# Shaping a nanobody against a Phytophthora protein

Let's begin with a phenylalanine, an aromatic ring on a loop amid charged and polar neighbours. It belongs to our target, the No apical meristem-associated C-terminal domain-containing protein from Phytophthora.

Target: MEGQRVDTIRSLKFDGKNFLAYKEGLKAALRARKCWKILIGRETKPEKDGTRATKQKRKEYRNKVLLLNDILTNTLDDGTRVRLAHLKNPQAKWAALVDDFEKKSFASGGDPAGINTNA

Starting nanobody: EVQLVESGGGVVQPGRSLRLSCAASGFRLSYYHMHWVRQAPGKGLEWIGNIYVDGDTNYNPSLKSLVTISRDDSTNTLYLQMNSLRAEDTAIYYCARPNRALANSAGNPNGLAYWGKGTLVTVSS

The two are predicted to dock like this:
């Protein structure tokens, strides 16, 4: 089962035009790795409280952030990866991709409820 | 342009329930953690709660038993259900959006960049 998750990520590619398909594939891959909630900003780094338990949870969070960065690096096209390189955390990179998609949608003159997607 | 329009306010009797709506335009609701905030007469802003893009919610502990936030991404609409209303729930109710997609501003209205004009709820005999 775990080896299949790695193979699924290897086939997941953003090409600059396939945002909705990329998002669904990325969401599935990241849910399997318990990283999706971190990427979408729902789960945040635990605050320090001086305890060993929290120190361990903070380490686990950092490891998931490293994994998220690795997945984005390997699934984004070169142009997108370079454009986003100045953003250090994966949440910022993902938010920028969402903003790009929304800007393109509104530049075409549709509202969110009425936007037609590419065929 | 980003717009948020609240509706459903009005005069209600104590003990009754009310559902407020927030119609969003100019952005896809599905990419934002959305918030409700209220302001009672003569008081500061009080954060009510938020709903994450995955549907989970986080509430002000003082209001948790009285409110439920929901979203319908297909109609780009946010909802606030309020139950067992009291006179102290009289306020202008605002929906609000963070500046960036996926920004987590839970508990902190200072992180909210776009606001509706509000809808007045008056709880009165």
């Amino acid at each position: 089962m775990e080896g299949q998750r790695v193979d699924t990520i290897r086939s997941l590619k953003f090409d600059g035009k396939n945002f909705l398909a990329y998002k669904e594939g990325l969401k599935a891959a990241l849910r399997a790795r318990k990283c999706w909630k971190i990427l979408i900003g729902r789960e945040t780094k635990p605050e320090k409280d001086g305890t060993r338990a929290t120190k361990q949870k903070r380490k686990e969070y950092r490891n998931k952030v490293l994994l998220l960065n690795d997945i984005l690096t390997n699934t984004l096209d070169d142009g997108t990866r370079v454009r986003l390189a100045h953003l250090k955390n994966p949440q910022a990179k993902w938010a920028a991709l969402v903003d790009d998609f929304e800007k393109k949608s509104f530049a075409s003159g549709g509202d969110p409820a009425g936007i037609n997607t590419n065929a | 342009e980003v717009q948020l329009v609240e509706s459903g306010g009005g005069v209600v009797q104590p003990g009754r329930s009310l559902r407020l709506s927030c119609a969003a335009s100019g952005f896809r609701l599905s990419y934002y953690h959305m918030h409700w905030v209220r302001q009672a007469p003569g008081k500061g802003l009080e954060w009510i709660g938020n709903i994450y893009v995955d549907g989970d919610t986080n509430y002000n502990p003082s209001l948790k038993s009285l409110v439920t936030i929901s979203r319908d991404d297909s109609t780009n609409t946010l909802y606030l259900q309020m139950n067992s209303l009291r006179a102290e729930d009289t306020a202008i109710y605002y929906c609000a959006r963070p500046n960036r997609a996926l920004a987590n501003s839970a508990g902190n209205p200072n992180g909210l960049a776009y606001w509706g004009k509000g809808t007045l709820v008056t709880v009165s005999s």

Every structure and binding effect here is computed, not measured. Numbering runs sequentially along each chain, without an antibody scheme, and substitutions are always in the binder. The starting nanobody, our first running best, cannot be placed reliably on the target.

## Y32D + R100Y

We put an acid in CDR1 and remove a positive charge from CDR3, with no old contacts to guide us. Under this pair, predicted affinity goes down. Placement stays uncertain, so contacts cannot tell us why.

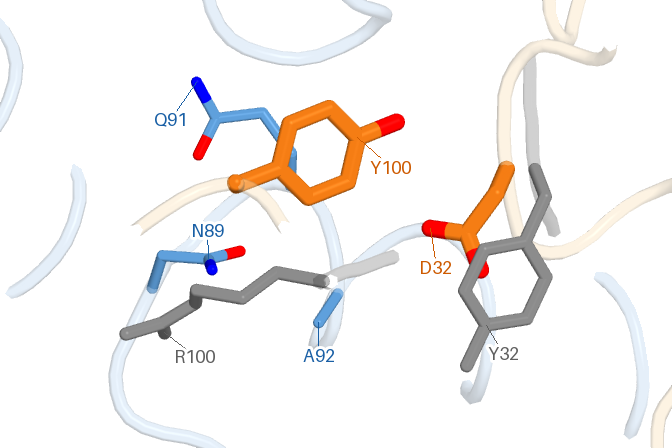
Y32D + R100Y near target N89, Q91 and A92, with the old binder laid onto the new pose, old side chains gray, new ones orange and target residues blue. In every panel, a dashed line is a polar contact in that particular model; the text follows the consensus of the predictions, so the two can differ.

## D56L + L102Q

Still without known contacts, we make CDR2 greasier and CDR3 more polar. Modelled affinity diminishes versus the running best. Again, there is no dependable interface to interpret.

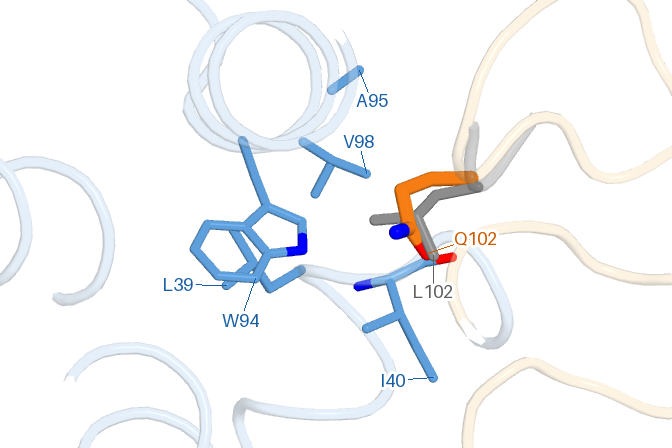
L102Q near target I40, W94 and A95.

## R28Y

Now a CDR1 arginine with no assignable partner becomes aromatic. According to the structural model, R28Y increases binding, and we carry it forward. The binder settles into place: Y28 makes a backbone hydrogen bond with target E102 and rests against E102, S105, F106, P112 and I115. A ring probably suits this partly hydrophobic patch better than a flexible charge.

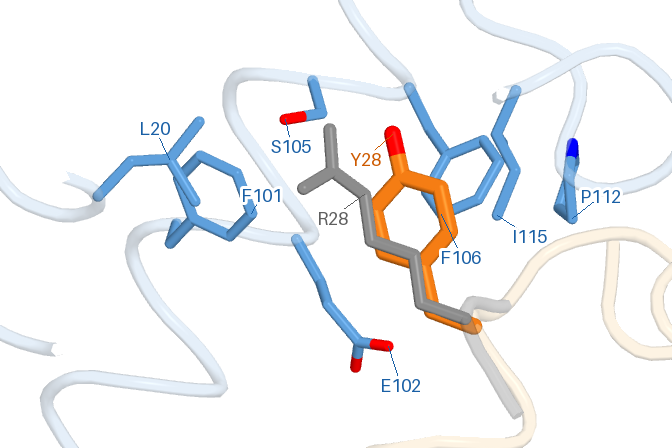
R28Y with target E102, F106, P112 and I115.

## Y28F + Y32R

We remove that ring's hydroxyl and replace Y32, which touches and hydrogen-bonds to target E102. Against the running best, the pair is predicted to give a better binder, so both stay.

F28 keeps every partner except P112, while R32 forms salt bridges with target D99 and E102. Binder Y31 and A101 also gain contact with target F101 and A95, respectively. Charge pairing plausibly helps, though neither substitution is isolated.

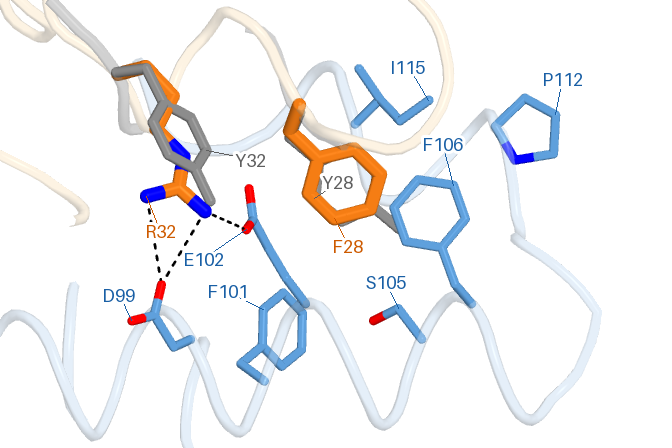
Y28F + Y32R with target D99, E102, F106 and I115.

## Y31T + D56E

Y31 lies against target K23, V98 and F101, and D56 makes a salt bridge with target R42. We shrink the first and lengthen the second. Predicted affinity goes up, giving a new running best.

T31 only grazes target V98 and D99, and E56 touches R42 without the bridge. The binder shifts: F28 meets target K103, F28 and R32 lose their bonds to E102, and binder L102 takes over from A101 against target A95. With so much lost, the contacts don't readily explain the gain.

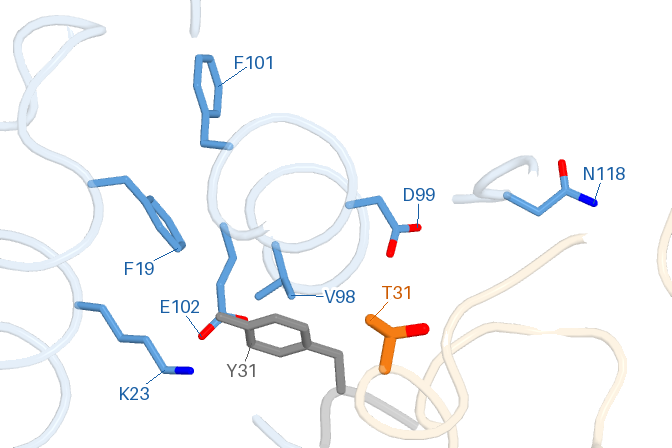
Y31T with target K23, V98, D99 and F101.

## R32H + H33L

R32 pairs with target D99, and H33 hydrogen-bonds to the backbone of target I40. With both replaced, computed affinity is greatly diminished, and the binder has no reliable placement. Histidine is mostly neutral and leucine's side chain cannot hydrogen-bond, so two polar anchors may be disappearing together.

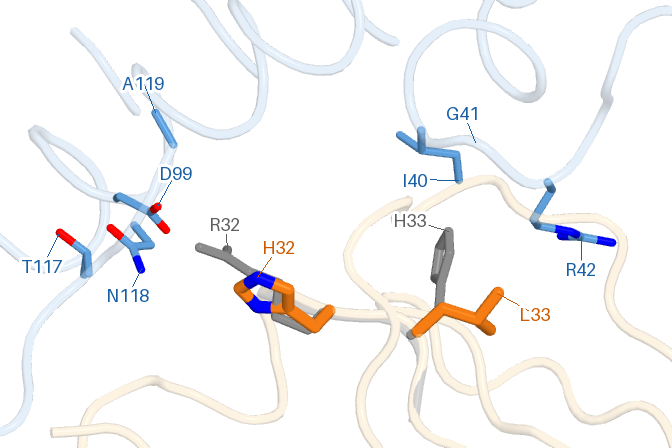
R32H + H33L laid onto the earlier design's pose, near target I40 and D99.

## F28Y + A101P

F28, resting on target K103, regains its hydroxyl, while A101, just brushing target A95, becomes proline. According to the model, this pair increases binding, and we keep both.

The binder moves again. Y28 nestles among target K104, F106, D111, A113 and I115, hydrogen-bonding to D111 and N116, and P101 sits against A95. Binder S30 gains a hydrogen bond to target K104, and framework N76 meets target P112. The hydroxyl may anchor CDR1 while proline stiffens CDR3, but we cannot divide the credit.

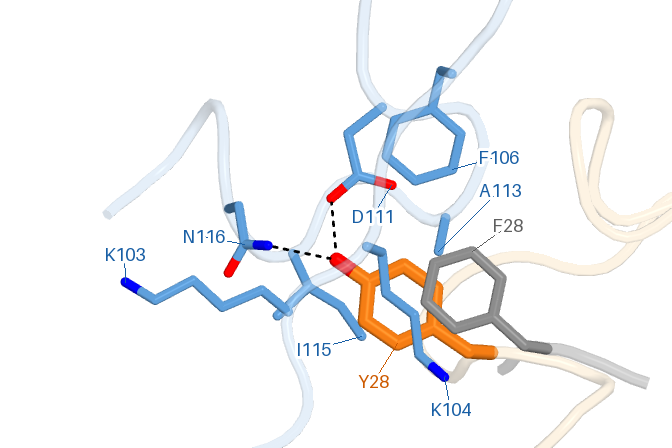
F28Y with target K104, F106, D111 and N116.

## V53L

V53 in CDR2 leans on target I40, and we enlarge it by one carbon. Against the running best, V53L is predicted to give a poorer binder. L53 still touches I40, so the contacts offer no explanation; perhaps the compact valine fits more comfortably.

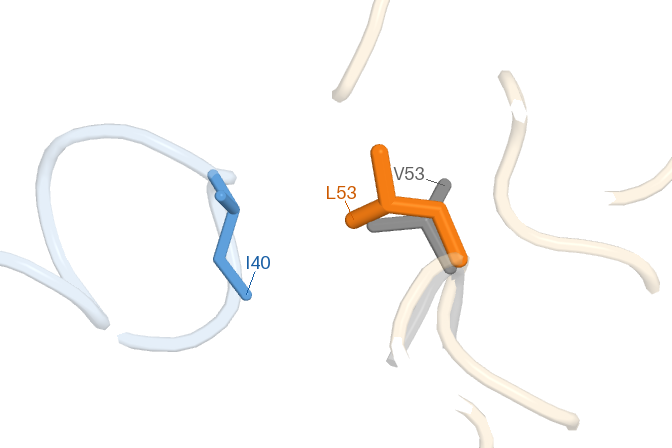
V53L beside target I40.

## N104Q

Binder N104, in CDR3, hydrogen-bonds to the backbone of target G41 and R42 and touches T44. Under N104Q, expected affinity goes down. The longer amide keeps R42 and T44 but loses G41, suggesting that this loop calls for asparagine's shorter reach.

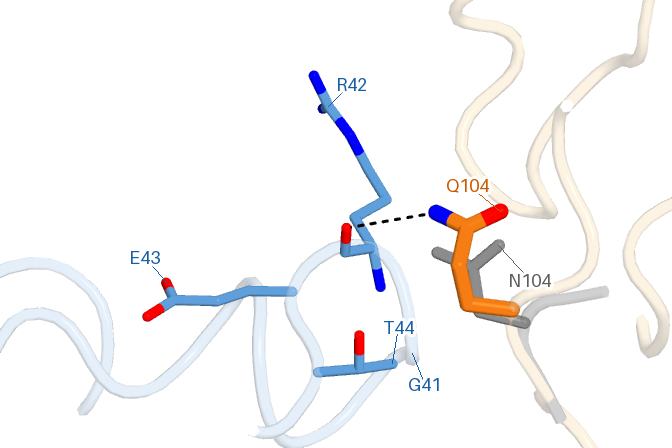
N104Q with target G41, R42 and T44.

## Y28I + L102G

We replace Y28, with its network around target F106 and D111, and strip the side chain from L102, which contacts target I40, Q91 and A95. Modelled affinity falls far below the running best. No trustworthy arrangement remains, plausibly because two separate patches lose their packing.

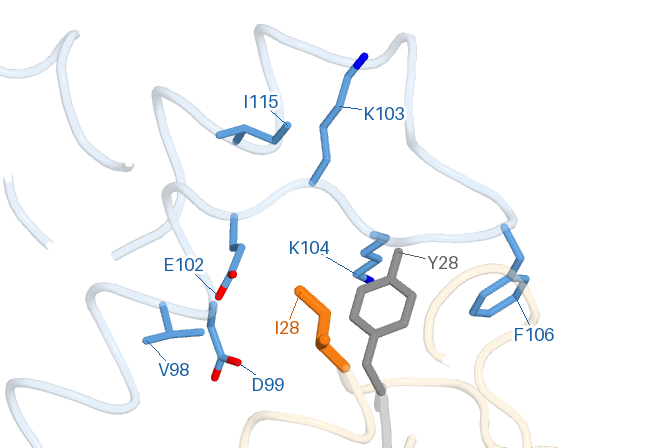
Y28I near target K103, K104, F106 and I115.

## F27W + V53I

F27 skims target A113 and I115, V53 contacts target I40, and both now grow. According to the model, binding decreases sharply.

I53 retains I40, but W27 finds no lasting partner. The binder shifts, Y28 trades target A113 for K103, and two hydrogen bonds break: binder G26 to target A113, backbone to backbone, and binder S30 to target K104. Tryptophan's bulk may displace CDR1, though V53I could contribute.

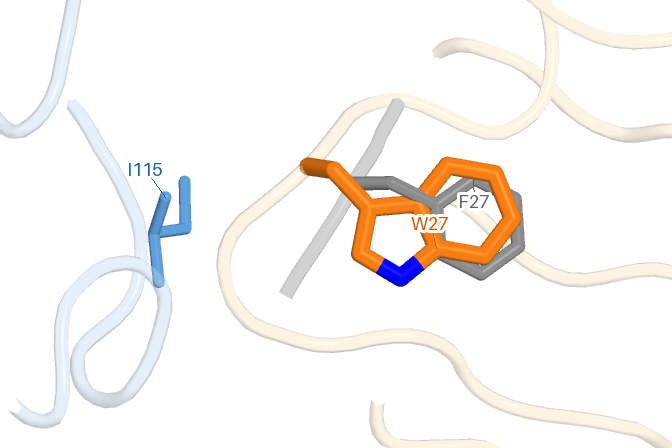
F27W near target I115.

## Y28D

What about a short acid in place of the ring that touches target F106 and bonds to D111 and N116? The prediction is a poorer binder. D28 retains only F106. As the binder shifts, G26 and S30 lose their hydrogen bonds, and N76 slides from target P112 to F106. Aspartate probably fills too little space, and D111 may repel it.

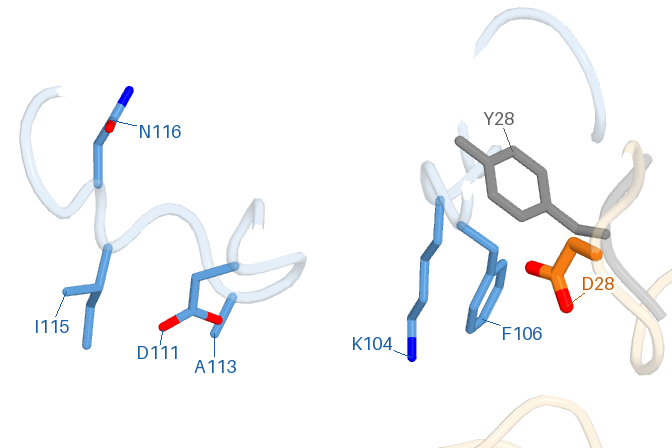
Y28D with target F106, D111 and N116.

## R32Y + L102G

Here we replace the arginine paired with target D99 and the leucine lying against target I40, Q91 and A95. Predicted affinity goes down steeply, and the binder's position becomes uncertain. Losing a salt bridge and hydrophobic contact together is a likely cause.

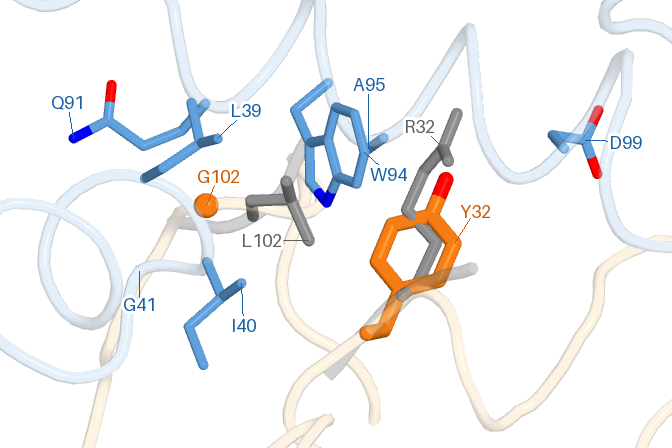
R32Y + L102G near target I40, Q91, A95 and D99.

## Y28I

This time the only change is isoleucine for the tyrosine bonded to target D111 and N116. Computed affinity diminishes versus the running best. I28 touches only target K103, and the shifted binder loses its G26 and S30 hydrogen bonds and N76's contact with target P112. Hydrophobicity alone seems insufficient here. The predicted loss is larger when L102G is included, which suggests that the leucine matters too.

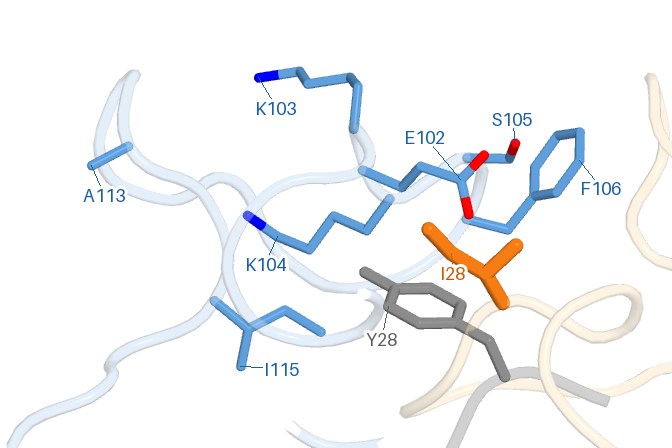
Y28I with target K103, F106 and A113.

## R32P

We exchange only R32, the salt-bridge partner of target D99. According to the model, R32P decreases binding. P32 holds no steady contact, and the binder shifts, breaking G26's bond and drawing Y28 off target A113 and I115. Both the missing charge and proline's backbone constraint could be responsible.

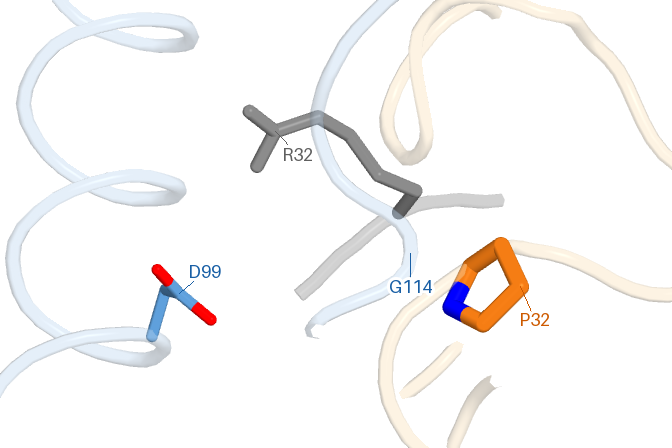
R32P with target D99 and G114.

## T31V + R100T

T31 lightly touches target V98, D99 and K104, while R100 just reaches target N89. Against the running best, this pair is predicted to give a much poorer binder. V31 settles against V98, and T100 has no persistent partner. These modest contact changes don't explain so large a drop.

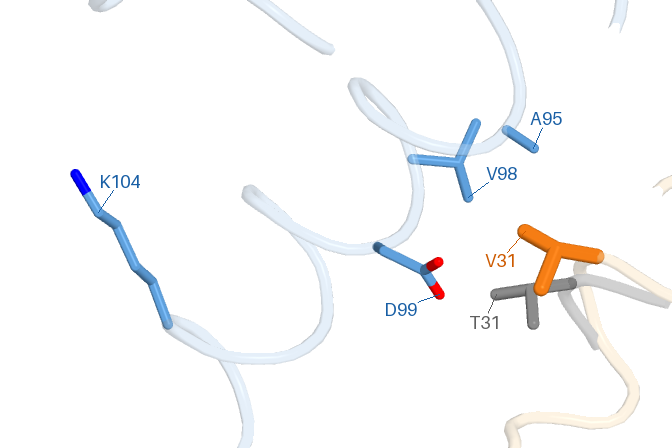
T31V with target V98, D99 and K104.

## F27I

F27, in glancing contact with target A113 and I115, becomes smaller and branched. Under F27I, predicted affinity goes down. I27 merely brushes target N116. The binder shifts, G26 loses its bond, and Y28 gains target K103 while losing K104 and the hydrogen bond to D111. Phenylalanine may therefore serve mainly to position its neighbours.

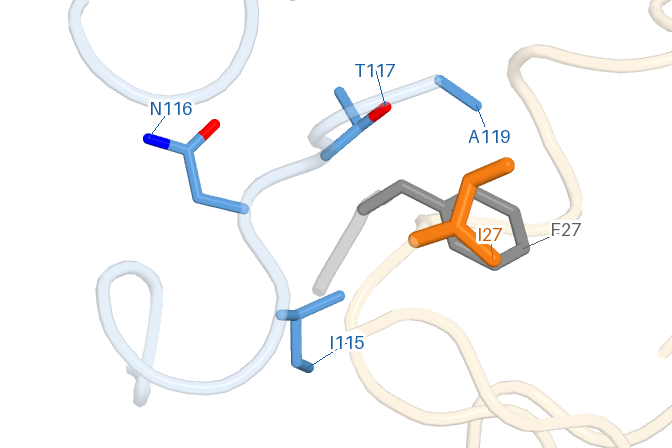
F27I near target I115 and N116.

## R28Y + Y31T + Y32R + D56E + A101P

These substitutions separate the start from our overall best, the variant reached with F28Y + A101P. It is predicted to bind far better than the start, with moderate confidence in the modelled interface.

Final nanobody: EVQLVESGGGVVQPGRSLRLSCAASGFYLSTRHMHWVRQAPGKGLEWIGNIYVDGETNYNPSLKSLVTISRDDSTNTLYLQMNSLRAEDTAIYYCARPNRPLANSAGNPNGLAYWGKGTLVTVSS

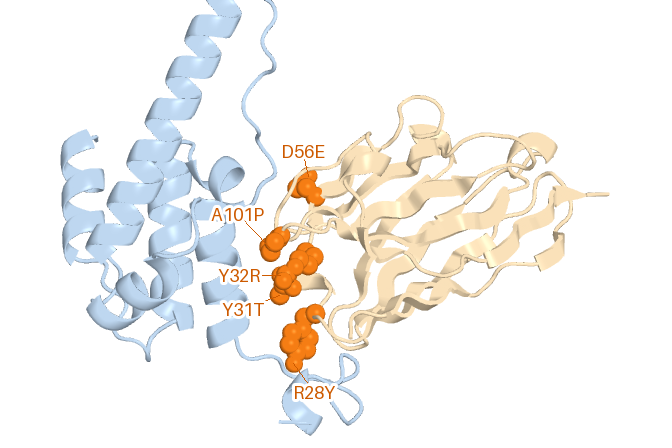
The final complex, with the target pale blue, the binder pale orange and side chains that differ from the start as orange spheres.

So what does this target want? In CDR1, the predictions favor tyrosine at 28, offering a ring to the target's F106 loop and hydrogen bonds to D111 and N116. Binder G26 and S30 add hydrogen bonds, apparently supported by F27. They also favor a positive side chain at 32, facing target D99.

Around target I40 and R42, the preferred model uses a hydrogen bond from binder H33, a compact V53, a salt bridge from D54, and packing from Y52 and E56. In CDR3, it places nonpolar P101 and L102 against the helix carrying target A95, and the short amide of N104 against the backbone of target G41 and R42.

The predictions argue against removing the ring at 28, the charge at 32 or the side chain at 102, and against resizing 27 or lengthening 53 or 104. They also disfavor T31V + R100T, a reminder that lightly touching residues are not necessarily free to change.